Interviewer: The target is a diguanylate cyclase from Telmatospirillum siberiense, with this sequence: MKINEDGVAILFIDLDNFKQVNDTHGPEKRDEILRSVGKILRSILRDKDVAGRMGGDEFVICVSARREVIQKTAMSIAQRIITGTNGVGYGIGCSIGIALITSPQDTIASTIKCADAAMYEAKKLGKNRFILFGTSN

The starting minibinder is: MKYEFIIKSEKQRERAKEVLEKFKKLYKEYGEEAKEIAFEIAKKSSSLDALLMIALIIKVMAGEFPKISKN

Designer: All the structures and binding effects here are predicted by computation, not measured in a laboratory.

Interviewer: What happens with L51A, in the binder's third helix?

Designer: It ranks better and becomes the reference. The binder's Leu51 lies against the target's Val8, Val50, Cys62, Val63 and Ser64, whereas alanine keeps only Val50. Elsewhere, binder Phe39, Ser47 and Ala50 reach target Ile101, Lys48 and Met1 respectively, while binder Glu36 loses contacts. Leucine may be too bulky here, with alanine letting the helix settle more comfortably.

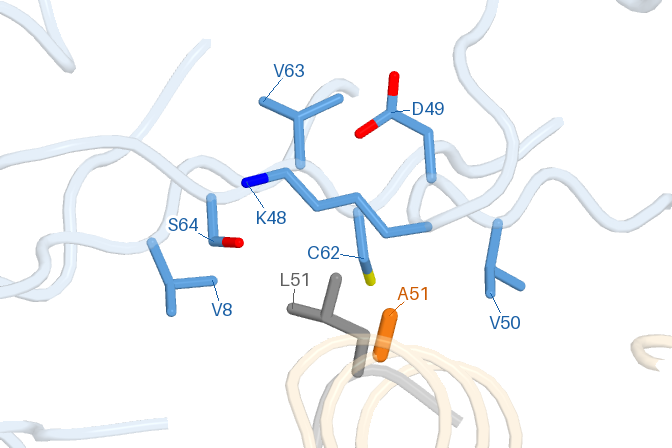
L51A near target Val8, Val50, Cys62 and Ser64, with the old side chain gray, the new one orange and the target's residues blue. Here and below, any dashes link polar atoms that lie close in one sampled model; a bond that most other predictions lack is treated as absent in the text.

Interviewer: How about F39S, in the second helix?

Designer: This mutant ranks worse, so phenylalanine stays. The binder's Phe39 spans the target's Ile101, Thr107 and Ile108, but serine reaches only Ile108. A small polar side chain probably leaves too much of that largely hydrophobic patch uncovered.

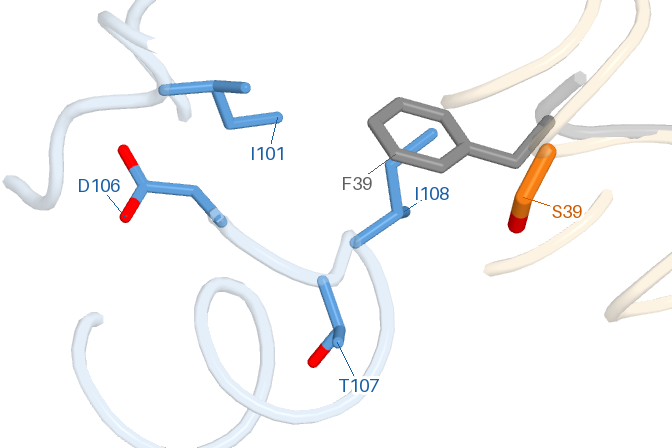
F39S beside target Ile101, Thr107 and Ile108.

Interviewer: And A55L, in the third helix?

Designer: It ranks better, and the reference is now L51A+A55L. The binder's Ala55 only grazes the target's Val50 and Cys62. Leucine rests against target Val50, Ala51 and Val60, all nonpolar strand residues. It seems to fill a space that alanine leaves empty, outweighing a lost contact between binder Ile6 and target Leu41.

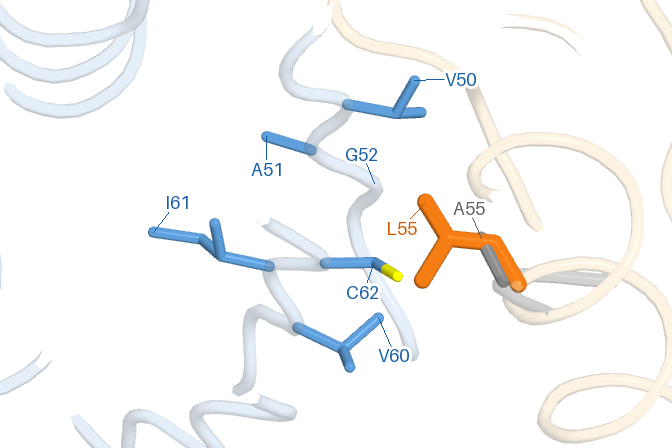
A55L with target Val50, Ala51, Val60 and Cys62.

Interviewer: What does A51Q do?

Designer: It ranks worse than the reference and is dropped. Glutamine keeps alanine's current contacts with target Val50 and Cys62, adds Val63, and hydrogen bonds to the backbone of target Lys48 and Ser64. Binder Phe5, however, loses target Val50. As with leucine, I suspect crowding. New hydrogen bonds need not pay for that, since polar groups give up bonds to water to form them.

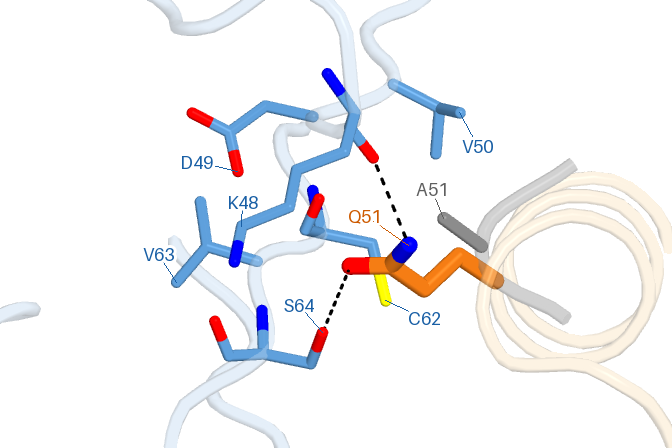
A51Q among target Lys48, Val50, Cys62, Val63 and Ser64.

Interviewer: Where does S45M land, in the loop before the third helix?

Designer: About level with the reference, so serine is retained. With either residue, binder position 45 forms a backbone-to-backbone hydrogen bond with the target's Met1. That bond uses no side-chain atoms, which may explain the tolerance.

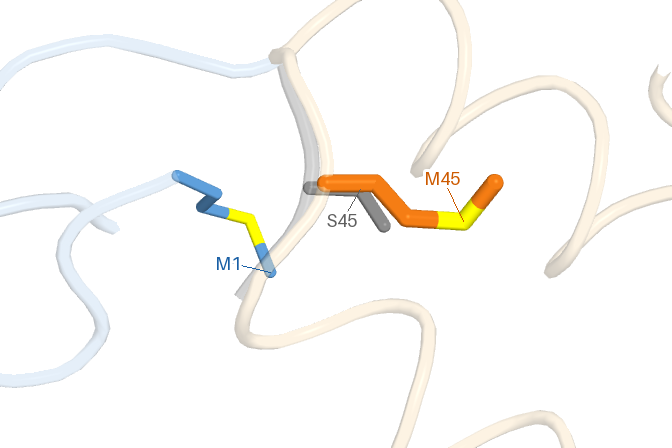
S45M next to target Met1.

Interviewer: What about A51T?

Designer: The ranking hardly moves, and alanine stays. Threonine preserves the contacts with target Val50 and Cys62 and adds a hydrogen bond to the backbone of target Lys48. Binder Phe5 again loses target Val50, while binder Ile54 gains target Val8. Threonine is shorter than leucine or glutamine and appears compact enough to fit, without offering a net benefit.

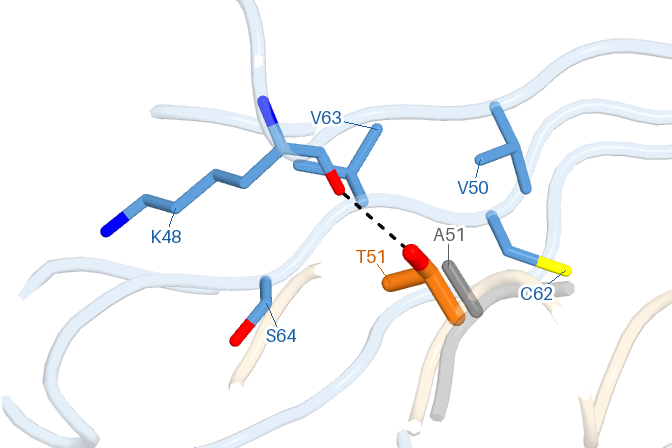
A51T with target Lys48, Val50 and Cys62.

Interviewer: How does F39E fare?

Designer: Worse than the reference, which keeps Phe39. Glutamate touches target Thr107 and Ile108 and hydrogen bonds to the Ile108 backbone, but gives up the ring's contact with target Ile101. Serine loses that contact too. Together they suggest that this patch rewards a broad nonpolar surface, which a hydrogen bond does not replace.

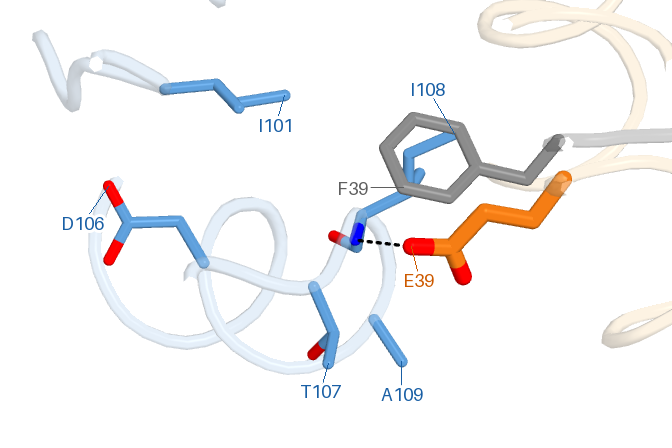
F39E near target Ile101, Thr107 and Ile108.

Interviewer: What comes of L55K?

Designer: This mutant ranks far worse and is discarded. The binder's Leu55 sits against target Val50, Ala51 and Val60, but with lysine the prediction yields no reliable binding arrangement, so there are no new contacts to compare. A likely cause is the cost of burying a positive charge among nonpolar side chains.

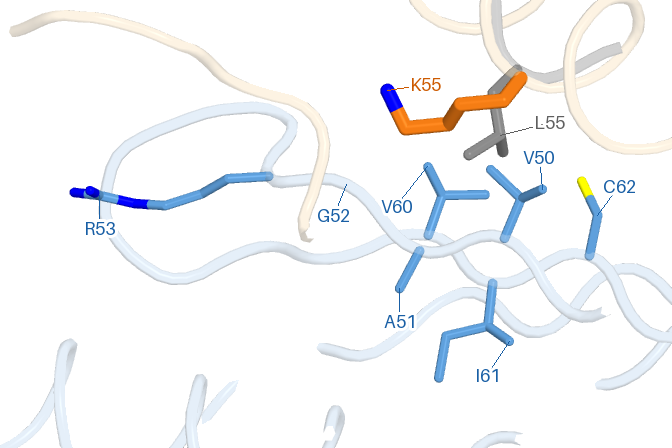
L55K with target Val50, Ala51 and Val60.

Interviewer: And K59F, further along that helix?

Designer: It ranks better, making L51A+A55L+K59F the reference. The binder's Lys59 touches target Met54, and phenylalanine keeps that contact while also covering target Gly52. Glycine has no side chain, so it plausibly leaves room for a flat ring against the strand, with methionine as a nonpolar neighbor. Binder Lys2 also gains a backbone-to-backbone hydrogen bond with target Gly55.

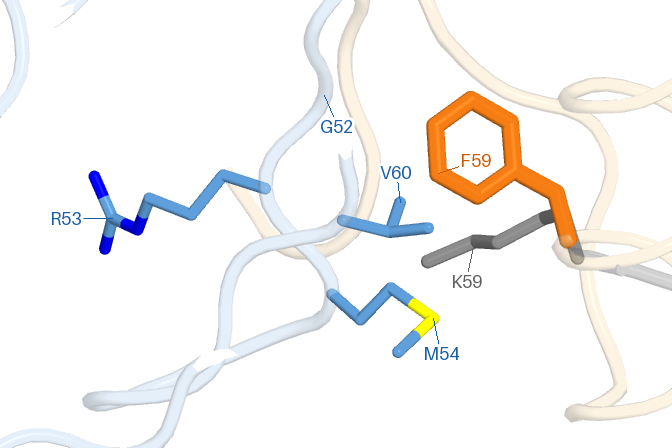
K59F beside target Gly52 and Met54.

Interviewer: What is the result for L48V?

Designer: A worse ranking, so the binder keeps Leu48. Both leucine and valine touch the target's Lys48, and the contacts don't explain the difference. Valine is shorter and generally less favorable in a helix, either of which might matter.

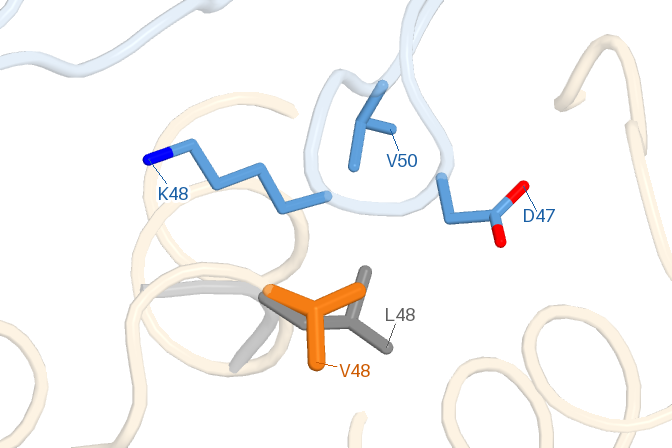
L48V with target Asp47, Lys48 and Val50.

Interviewer: How does E40Q compare, in the second helix?

Designer: It ranks about the same and is not carried forward. Neither side chain makes a lasting contact with the target, so removing the charge presumably matters little. Binder Lys8 stops resting against target Leu45, with no evident cost.

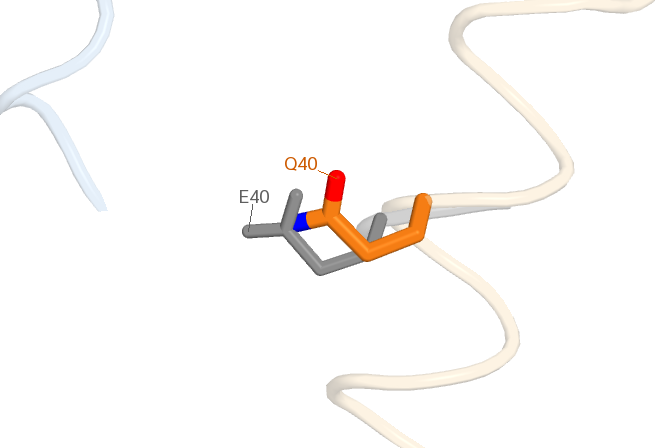
E40Q, with no target residue close enough to be drawn.

Interviewer: What happens with L55F?

Designer: It ranks far worse, and leucine stays. Phenylalanine retains the current contacts with target Val50, Ala51, Val60 and Cys62 and adds Gly52. Binder Lys8 gains a salt bridge with target Asp47, while binder Ala51 loses target Cys62. These shifts alone don't account for so large a drop. My inference is that the rigid ring overfills a space that suits leucine, so being hydrophobic is not enough.

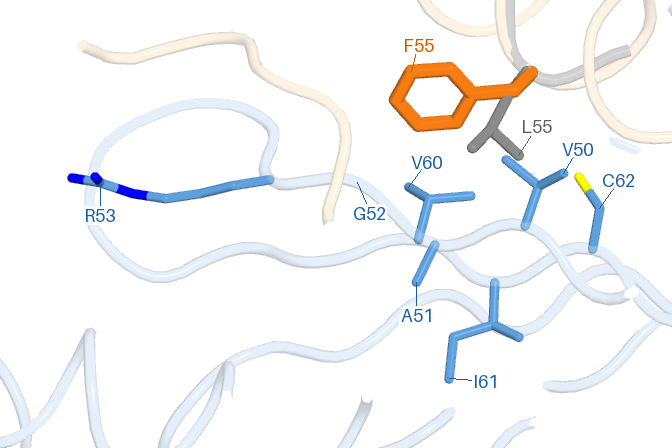
L55F among target Val50, Ala51, Gly52, Val60 and Cys62.

Interviewer: And S46P, in the loop before the third helix?

Designer: There is no real change in rank, so the reference stands. Serine and proline both just brush the target's Met1. Binder Met1 gains target Gly55, while binder Phe5 and Lys8 lose their side-on contacts with target Val50 and Leu45. The loop apparently accepts proline's restricted backbone without profiting from it.

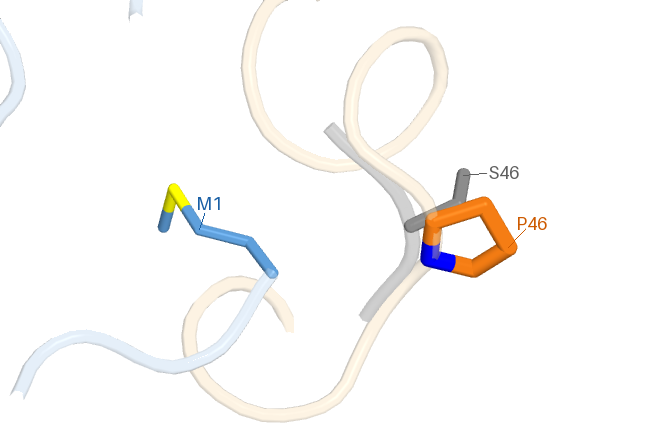
S46P near target Met1.

Interviewer: What does A50S do, in the third helix?

Designer: It ranks about level, and the binder keeps Ala50. Serine touches the target's Met1 just as alanine does, and the binder's own Met1 again picks up target Gly55. The two side chains are close in size, and the added hydroxyl seems harmless.

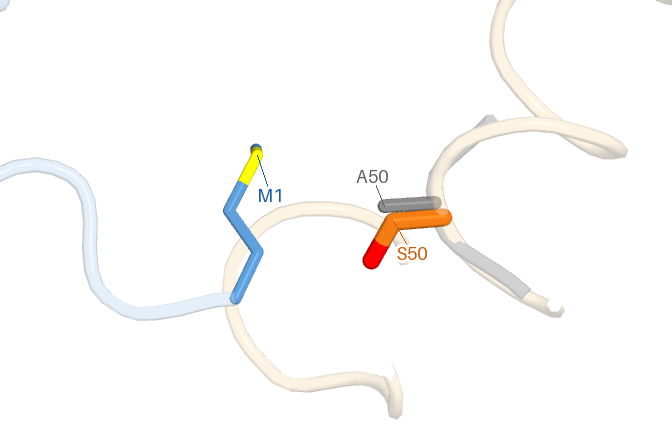
A50S beside target Met1.

Interviewer: How about M1L, at the binder's amino terminus?

Designer: The ranking is essentially unchanged, so methionine remains. The binder's Met1 has only a glancing contact with target Arg53, and leucine makes no consistent contact. The backbone hydrogen bond between binder Lys2 and target Gly55 disappears too, which suggests that this bond contributes little to the gain from K59F.

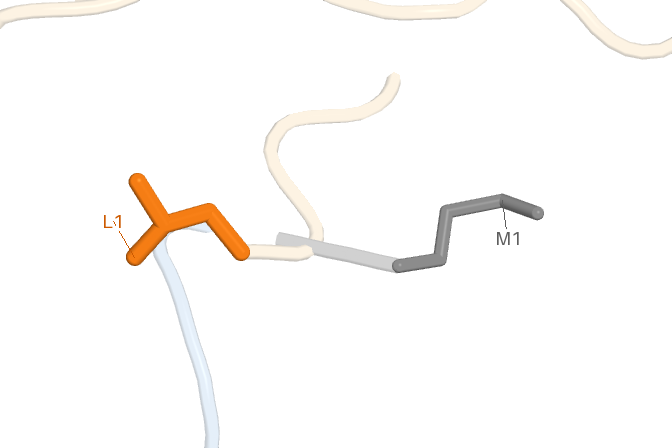
M1L, with the old binder laid onto the new pose and no target residue close enough to be drawn.

Interviewer: Where does A51P come out?

Designer: It ranks worse and is set aside. Proline touches target Val50 and Cys62, as alanine does. Binder Phe5 loses target Val50, but that also happens in mutants that rank level. The likelier problem lies within the binder: proline lacks a backbone amide hydrogen and can strain a helix, even where its side chain fits.

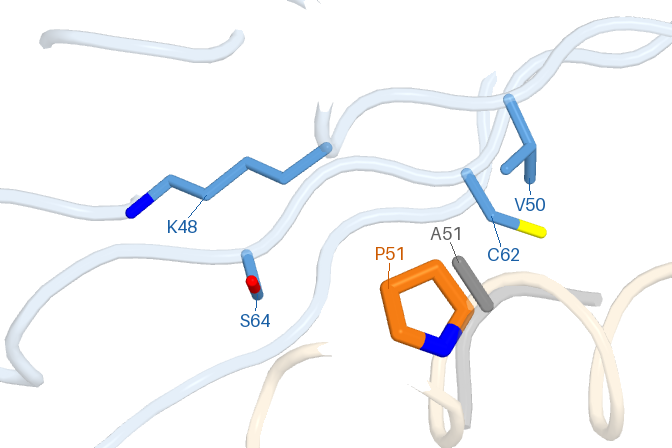
A51P with target Val50 and Cys62.

Interviewer: And A50L?

Designer: This mutant ranks worse, leaving the reference unchanged. The binder's Ala50 rests against the target's Met1, whereas leucine loses that contact and only skims target Val8. The backbone hydrogen bond from binder Ser45 to target Met1 also goes, although binder Glu36 regains bonds to the backbone of target Ile108 and Ala109. Since serine is tolerated, size is the probable issue, with leucine displacing the target's amino terminus.

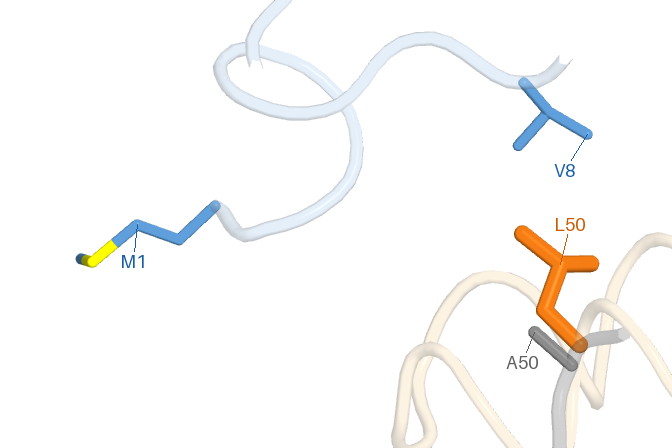
A50L near target Met1 and Val8.

Interviewer: Which design is best overall?

Designer: L51A+A55L+K59F, which ranks far better than the start and has a confidently predicted interface. Its sequence is: MKYEFIIKSEKQRERAKEVLEKFKKLYKEYGEEAKEIAFEIAKKSSSLDAALMILLIIFVMAGEFPKISKN

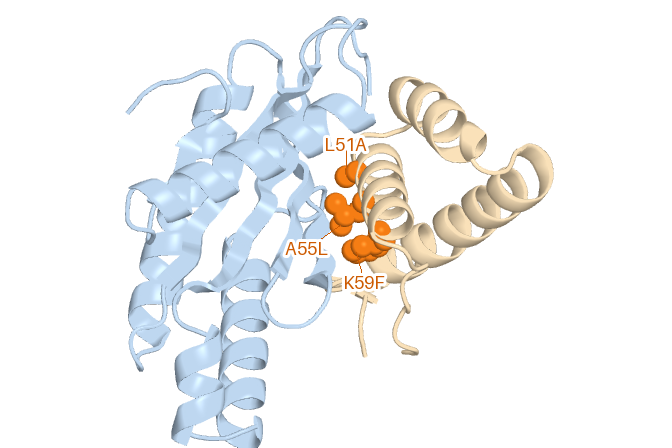
The final complex, with the target pale blue, the binder pale orange and the side chains that differ from the start as orange spheres.

Interviewer: What does this target want from a binder?

Designer: The predictions favor a helix with nonpolar side chains matched in size to the target's strands. Binder position 55 does best with leucine, against target Val50, Ala51, Val60 and Cys62. Position 59 prefers phenylalanine to lysine over target Gly52 and Met54. Positions 50 and 51 favor compact residues: alanine at both, with serine tolerated at 50 and threonine at 51. Position 48 prefers leucine to valine, and in the second helix, Phe39 suits target Ile101, Thr107 and Ile108.

Other modelled contacts go untested by these edits. Binder Ile54, Ile57, Ile58 and Met61 extend the hydrophobic face across target Ile10, Phe12, Ile108 and Ile112. Binder Glu4 and Ile6 pair their backbones with target Arg53 and Ala51, and Glu4 adds a salt bridge to Arg53. Binder Ile7, Lys8 and Gln12 hydrogen bond to the target's backbone between Arg42 and Asp49.

The edits tried at binder positions 1, 40, 45 and 46 make little difference. The predictions argue against lysine or phenylalanine at 55 most of all, and also against long side chains at 50 or 51, proline at 51, and polar replacements for Phe39, even where these add contacts or hydrogen bonds.